A helical minibinder against ribosome-binding factor A

The starting design was a 92-residue minibinder whose two helices lay across the strands and a helix of ribosome-binding factor A from Pseudomonadota. All structures and outcomes described here came from computational prediction of the complex, not from measurement.

Target sequence: MRHKKKAPARGIRVAEQIQKDLAELIPRELRDPRLGFVTITDVELTPDYAYATVYFSVLTGSAETTEEALNDSSGYLRNLIFKKLHIHTVPTLRFKHDQSVERGAEMAQIIDRALKGEGGGATDSDGGGDGGGD

Starting binder sequence: GSEEAYRKLMAANAEHIIQMKKYRRLFLRGEGLWAEVLETNSKKALRQPLKTVKKDRKQLPKVKAARAVMRIKYDQHMAALRAEAIASGAIQ

Here is the predicted structure of the unmutated complex.
């Protein structure tokens, strides 16, 4: 079932505002030496606005250590957003490393090997691709 | 100074975010299509994931380029901060 326009414009605006606020607050307010330079790449809200998954990447440092440090500070950051936005409800923040670049590169390599005929359990009966059209 | 270097870093960061968000959207679409292939075990279902891989490959250099620029601006900002700290006597 394809999703419909159930995600209202307000949810998109809230997620964008959280992303902007965190990009400002993290480098200015957190002094945790485990943190390198962090980029907030996306924010996804649950439909009930109870949780915000905050995706990040790191320019420096370890993604695992940075994830730990950010989640350790999530309550503090949530409180700062609450004070800054003067809104009654701020979602609980959960930080996750944005693995899309790594996973996308790995998937591309796997597909390339399968297309070159290296794939285990190759199911193409043609050996060179069916119809050669691709 | 360090304030100007910081502003340049933040501009590069904003560009990096744009390219990453585009790439993440492509990646998530590809994961969904790939799951379809595994569920149906159909050779026809491979066509869409393969198109997604081509788009990912086109977008990935843009992400890497934006990240490289951001790294340069980050290094410049850190160097400016260090120079100011030395000049002020905060470090030796």
């Amino acid at each position: 079932m394809r999703h419909k326009k159930k995600a209202p414009a307000r949810g998109i605006r809230v997620a964008e505002q959280i992303q902007k606020d965190l990009a400002e607050l993290i480098p200015r307010e957190l002094r945790d030496p485990r943190l390198g330079f962090v980029t907030i790449t996306d924010v996804e809200l649950t439909p009930d606005y109870a949780y915000a998954t905050v995706y990040f990447s790191v320019l420096t440092g370890s993604a695992e250590t940075t994830e730990e440090a950010l989640n350790d500070s999530s309550g503090y950051l949530r409180n700062l957003i609450f004070k800054k936005l003067h809104i009654h409800t701020v979602p609980t923040l959960r930080f996750k490393h944005d693995q899309s670049v790594e996973r996308g590169a790995e998937m591309a390599q796997i597909i390339d090997r399968a297309l070159k005929g290296e794939g285990g359990g190759a199911t193409d009966s043609d050996g060179g691709g069916d119809g050669g059209g691709d | 100074g360090s304030e100007e270097a910081y502003r340049k870093l933040m501009a590069a960061n904003a560009e990096h975010i744009i390219q990453m968000k585009k790439y993440r959207r492509l990646f998530l679409r590809g994961e969904g299509l790939w799951a379809e292939v595994l569920e149906t075990n159909s050779k026809k279902a491979l066509r869409q994931p393969l198109k997604t891989v081509k788009k990912d490959r086109k977008q990935l250099p843009k992400v890497k380029a934006a990240r490289a620029v951001m790294r340069i601006k980050y290094d410049q900002h850190m160097a400016a901060l260090r120079a100011e700290a030395i000049a002020s006597g905060a470090i030796q």

Binder residues Leu9, Met10, Met70 and Tyr74 gathered around the target's Phe37, and the latter two also met its Leu59. Further along, the binder's Arg24 formed salt bridges with target Asp42 and Glu44. Binder Tyr23, Phe27, Trp34, Leu50 and Val53 lined the target helix running from Ser100 to Leu115. Each variant was compared with its parent, the best design up to that point.

Lysine in place of Arg57, on the binder's second helix, left the modelled interface about as good as before. Arginine had formed a salt bridge with target Asp112, whereas lysine found no steady partner. That bridge seemed to be worth little, as is common for charge pairs exposed to water. The swap was not kept.

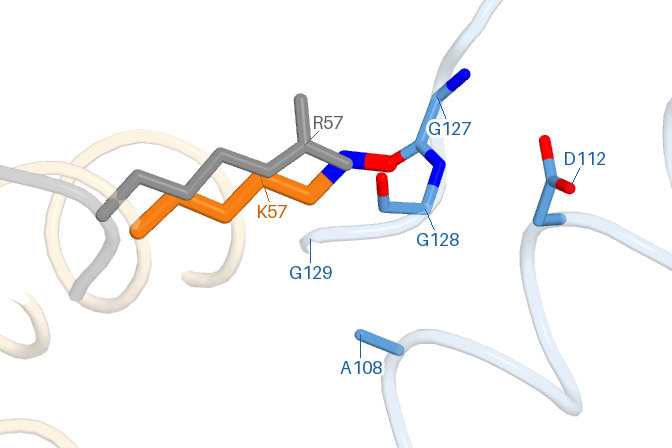
Lysine (orange) in place of binder Arg57 (gray), with target residues in blue, including Ala108 and Asp112. In every panel, a dashed line is a polar contact in that particular model; the text follows the consensus of the predictions, so the two can differ.

Leucine in place of Arg67, also on the second helix, brought a large predicted loss. Arginine had hydrogen-bonded to the backbone of target Val58 and Leu59 while resting against Leu59. A leucine side chain cannot make those bonds, which may be why this variant could not be placed reliably on the target. The parent stayed.

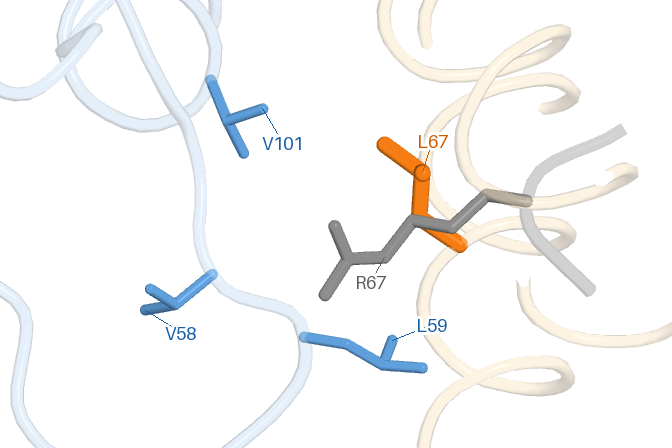
Leucine in place of binder Arg67, with target Val58, Leu59 and Val101.

Valine in place of Ile72 made no appreciable difference to the prediction and was set aside. Neither side chain at this second-helix position held a steady contact with the target, so the slightly smaller one presumably had nothing to disturb.

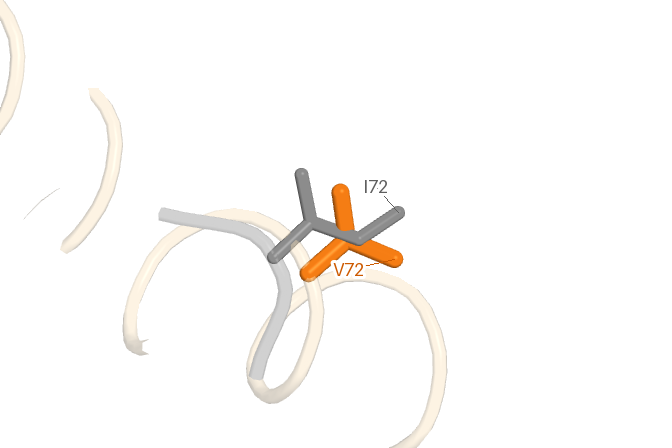
Valine in place of binder Ile72, with no target residue near enough to be drawn.

With serine in place of Asn13 and phenylalanine in place of Leu28, both on the first helix, the modelled interface held level. Asparagine had leaned on target Phe37 and hydrogen-bonded to Thr39, and the shorter serine only grazed them. Position 28 made no lasting contact in either form. A new hydrogen bond from binder Arg24 to target Ser100 may have offered some compensation. Neither swap was kept.

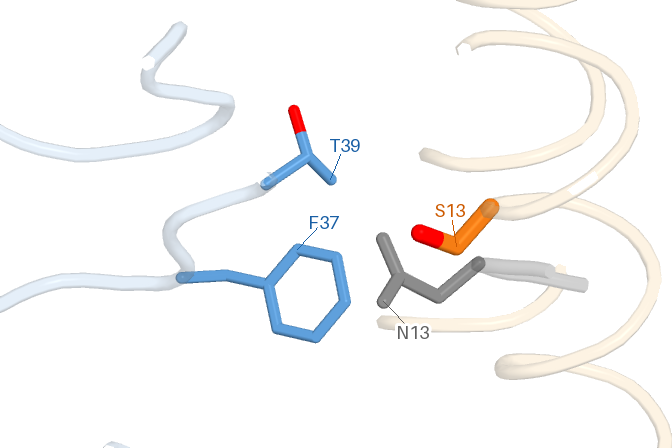
Serine in place of binder Asn13, with target Phe37 and Thr39.

Proline in place of Leu9, together with serine in place of Arg71, made the modelled interface deteriorate sharply. On the first helix, proline lost leucine's contact with target Phe37, while on the second, serine still met target Leu59. The binder shifted, and its Asn13, Met20 and Arg24 lost contacts with target Thr39, Asp98 and Ser100 respectively, although its His16 and Lys21 reached target Thr39 and Thr41. Proline disrupts helices and was the likelier cause, but the swaps were not separated. Both were dropped.

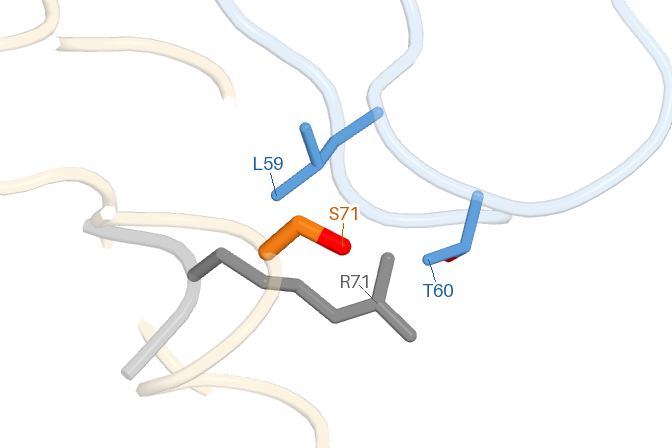
Serine in place of binder Arg71, with target Leu59 and Thr60.

Isoleucine in place of Arg24 and glycine in place of Lys43 gave a large predicted loss, with no dependable binding position. From the first helix, arginine had paired with target Asp42 and Glu44 and lain against Tyr55 and Ser100. The lysine, on the second helix, had only brushed target Thr123. Removing the positive charge facing two acids was a plausible cause, though glycine could also have loosened its helix. The parent was retained.

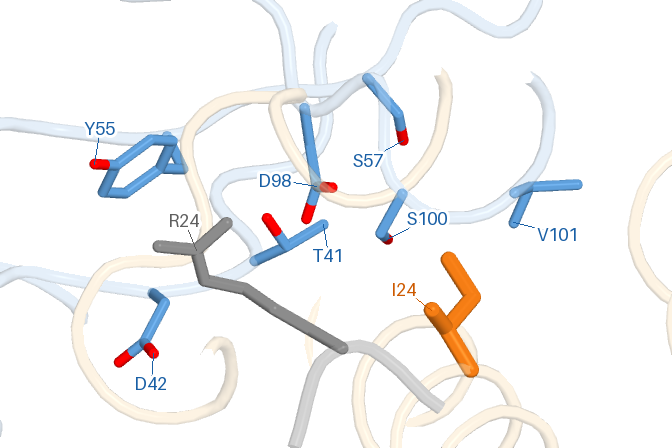
Isoleucine in place of binder Arg24, overlaid on the parent's pose, with target residues including Asp42, Tyr55 and Ser100.

When leucine in place of Arg67 was combined with leucine in place of Arg82, the modelled interface deteriorated greatly, and the pair was discarded. The binder's placement became uncertain. Its Arg82, further along the second helix, had made no steady target contact, and the swap at 67 had already produced a large loss alone, so the missing backbone hydrogen bonds were probably explanation enough.

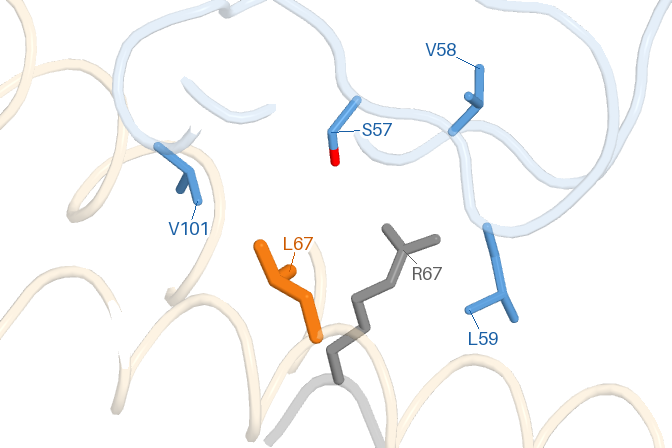
Leucine in place of binder Arg67, overlaid on the parent's pose, with target Ser57, Val58, Leu59 and Val101.

Leucine in place of Pro49 and leucine in place of Met70, both on the second helix, produced a predicted gain. Leu49 settled against target Ile111, where proline had made no steady contact, and Leu70 preserved methionine's contacts with target Phe37 and Leu59. Binder Lys21 also met target Thr41, and binder Tyr23 hydrogen-bonded to the backbone of target Ala105. A more regular helix with an added hydrophobic contact could explain the gain, but neither swap was tested alone. This variant became the parent.

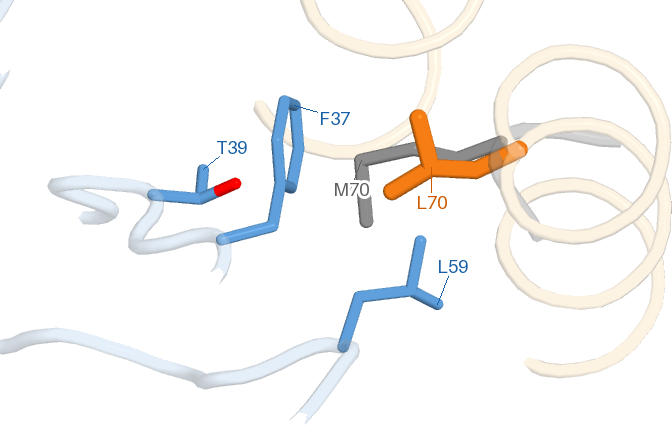
Leucine in place of binder Met70, with target Phe37, Thr39 and Leu59.

Glycine in place of Met20, on the first helix, led to a predicted loss and was rejected. Methionine had spanned target Thr41, Asp98 and Val101, and glycine held none of them. The contacts just gained by binder Lys21 and Tyr23 disappeared too, although binder Trp34 and Leu60 picked up target Ala114 and Val101. Glycine probably left a gap and made the helix more flexible.

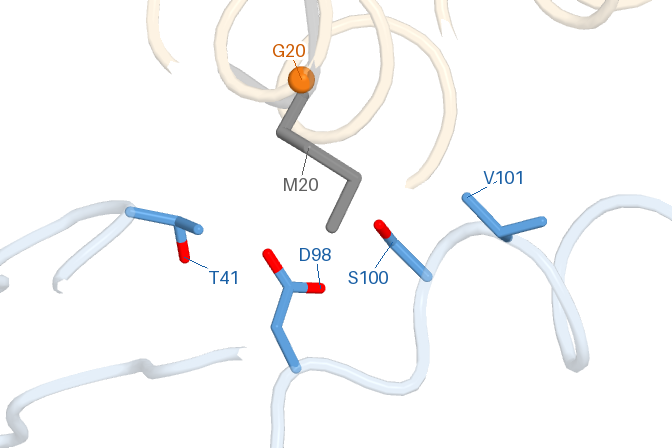
Glycine in place of binder Met20, with target Thr41, Asp98, Ser100 and Val101.

Glutamine in place of Lys21 was predicted to be roughly neutral, so the parent stayed. This first-helix lysine had hydrogen-bonded to target Gln19 and rested on Thr41 and Asp42. Glutamine bonded to the backbone of target Thr41 instead, apparently an even trade between polar side chains.

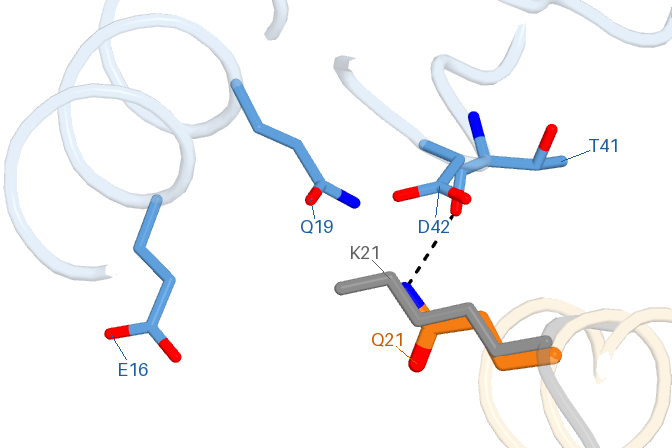
Glutamine in place of binder Lys21, with target Glu16, Gln19, Thr41 and Asp42.

With methionine in place of Asp56 and lysine in place of Arg57, the modelled interface improved, and both second-helix swaps were carried forward. Aspartate had hardly reached target Gly104, whereas methionine lay against it. Lysine this time kept the salt bridge to target Asp112, while binder Lys21 slipped off target Thr41. The lysine swap had been neutral alone, albeit in an earlier parent, which pointed to methionine. Glycine leaves an open patch on a helix that a long nonpolar side chain can cover.

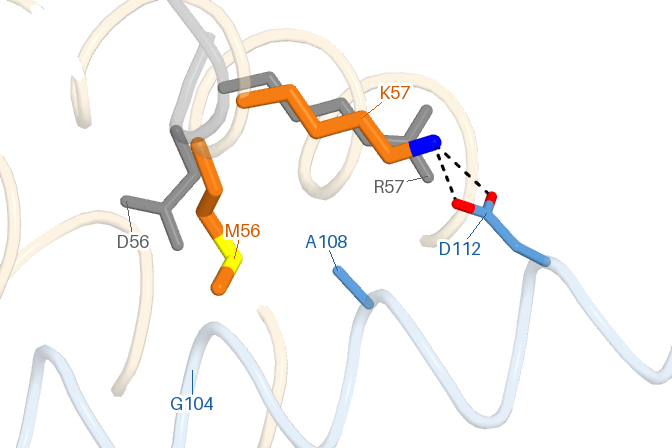
Methionine and lysine in place of binder Asp56 and Arg57, with target Gly104, Ala108 and Asp112.

Leucine in place of Lys57 and isoleucine in place of Leu70 caused the modelled interface to deteriorate, and neither was kept. Leu57 exchanged the salt bridge with target Asp112 for contact with Ala108. Ile70 still met target Phe37 and Leu59, but binder Arg67 lost its hydrogen bond to the backbone of target Val58. Since the salt bridge had lapsed once before without cost, the differently branched isoleucine may have contributed by disturbing its neighbour, though the effects could not be separated.

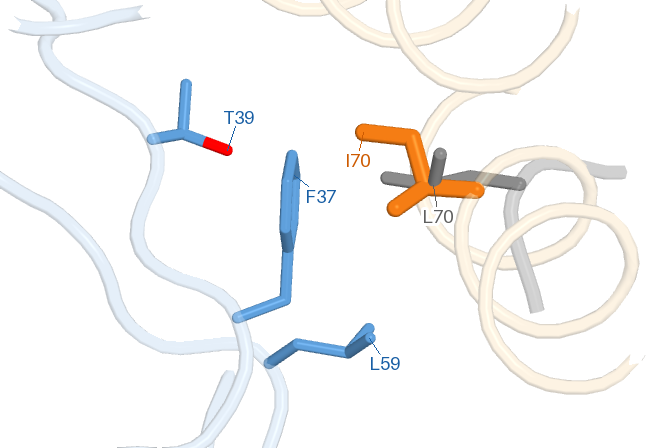
Isoleucine in place of binder Leu70, with target Phe37, Thr39 and Leu59.

Threonine in place of Met20 and phenylalanine in place of Leu50 yielded neither a predicted gain nor a loss. Threonine held target Thr41 but gave up Val101, while phenylalanine, on the second helix, reached target Ile111 as well as Leu115. Binder Lys21 gained a salt bridge to target Asp42, and binder Met56 met target Met107. A short side chain may have sufficed at 20, or the other contacts may have masked a cost. The parent was unchanged.

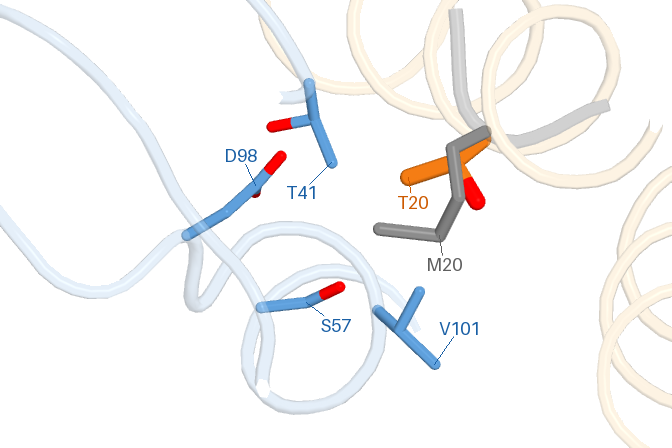
Threonine in place of binder Met20, with target Thr41, Ser57, Asp98 and Val101.

Histidine in place of Glu31, on the first helix, left the prediction much the same and was not adopted. Glutamate had formed a salt bridge with target Arg103 and touched Met107, and histidine only skimmed both. Binder Met56 gained contact with target Met107, perhaps making up some of the difference.

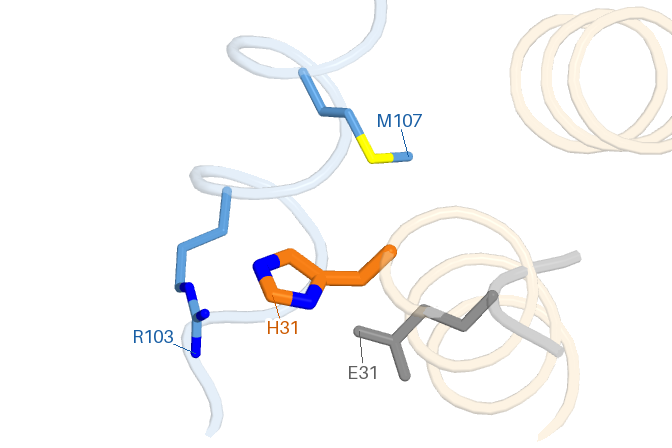
Histidine in place of binder Glu31, with target Arg103 and Met107.

Methionine in place of Phe27 and lysine in place of Arg71 brought no clear predicted change. On the first helix, methionine kept target Ser100 and Arg103 but lost the ring's contacts with Gly104 and Met107. Lysine rested on target Leu59 as arginine had. Binder Asn13 gained packing against target Thr39, and binder Arg24 hydrogen-bonded to target Ser100 but came near the like charge of target Arg103. These effects may have cancelled, and the parent stayed.

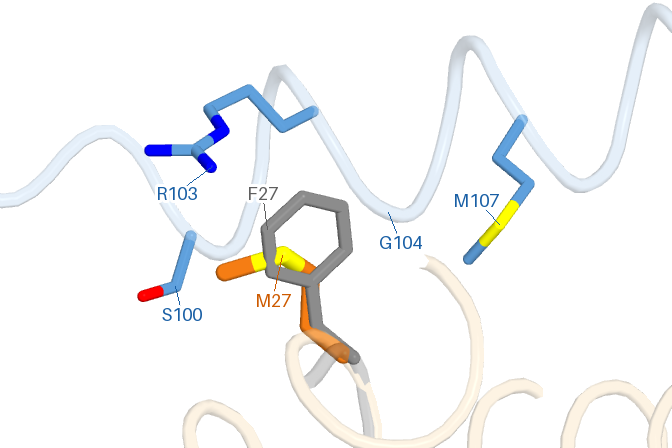
Methionine in place of binder Phe27, with target Ser100, Arg103, Gly104 and Met107.

Alanine in place of Ile17, on the first helix, improved the modelled interface and was kept. Isoleucine had pressed on target Thr39, whereas alanine made only glancing contact with target Gln19, Thr39, Ile40 and Thr41. The new contacts came from its neighbours: binder Asn13 hydrogen-bonded to the backbone of target Val38 and nestled against target Thr39, to which binder His16 also hydrogen-bonded. The smaller side chain probably let these polar groups approach the strand.

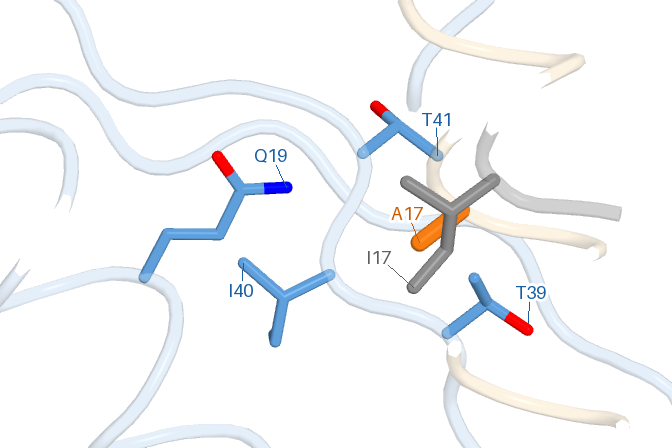
Alanine in place of binder Ile17, with target Gln19, Thr39, Ile40 and Thr41.

That variant was the best overall, with a confidently modelled interface and a large predicted gain over the start. It carried Ala17, Leu49, Met56, Lys57 and Leu70.

Final binder sequence: GSEEAYRKLMAANAEHAIQMKKYRRLFLRGEGLWAEVLETNSKKALRQLLKTVKKMKKQLPKVKAARAVLRIKYDQHMAALRAEAIASGAIQ

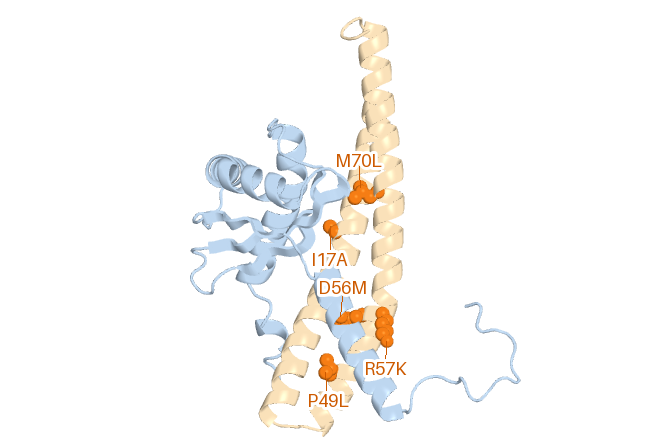
The whole final complex, with the target pale blue, the binder pale orange and the side chains that differ from the start as orange spheres.

Against this target, the predictions favored arginine at binder position 67, bonding to the target backbone around Val58, and probably arginine at 24, facing target Asp42 and Glu44. They favored nonpolar cover for target Phe37 and Leu59, supplied by binder Leu9, Leu70 and Tyr74, and for the target helix, where binder Leu49 and Met56 each arrived in a paired swap. Position 17 did better small, apparently leaving room for binder Asn13 and His16, while position 20 needed more than glycine. Binder positions 21, 31 and 72 tolerated the single swaps tried. The predictions argued against leucine at 67 and, less certainly because the swaps were paired, against isoleucine at 24, proline in the contacting helices, and leucine at 57 together with isoleucine at 70.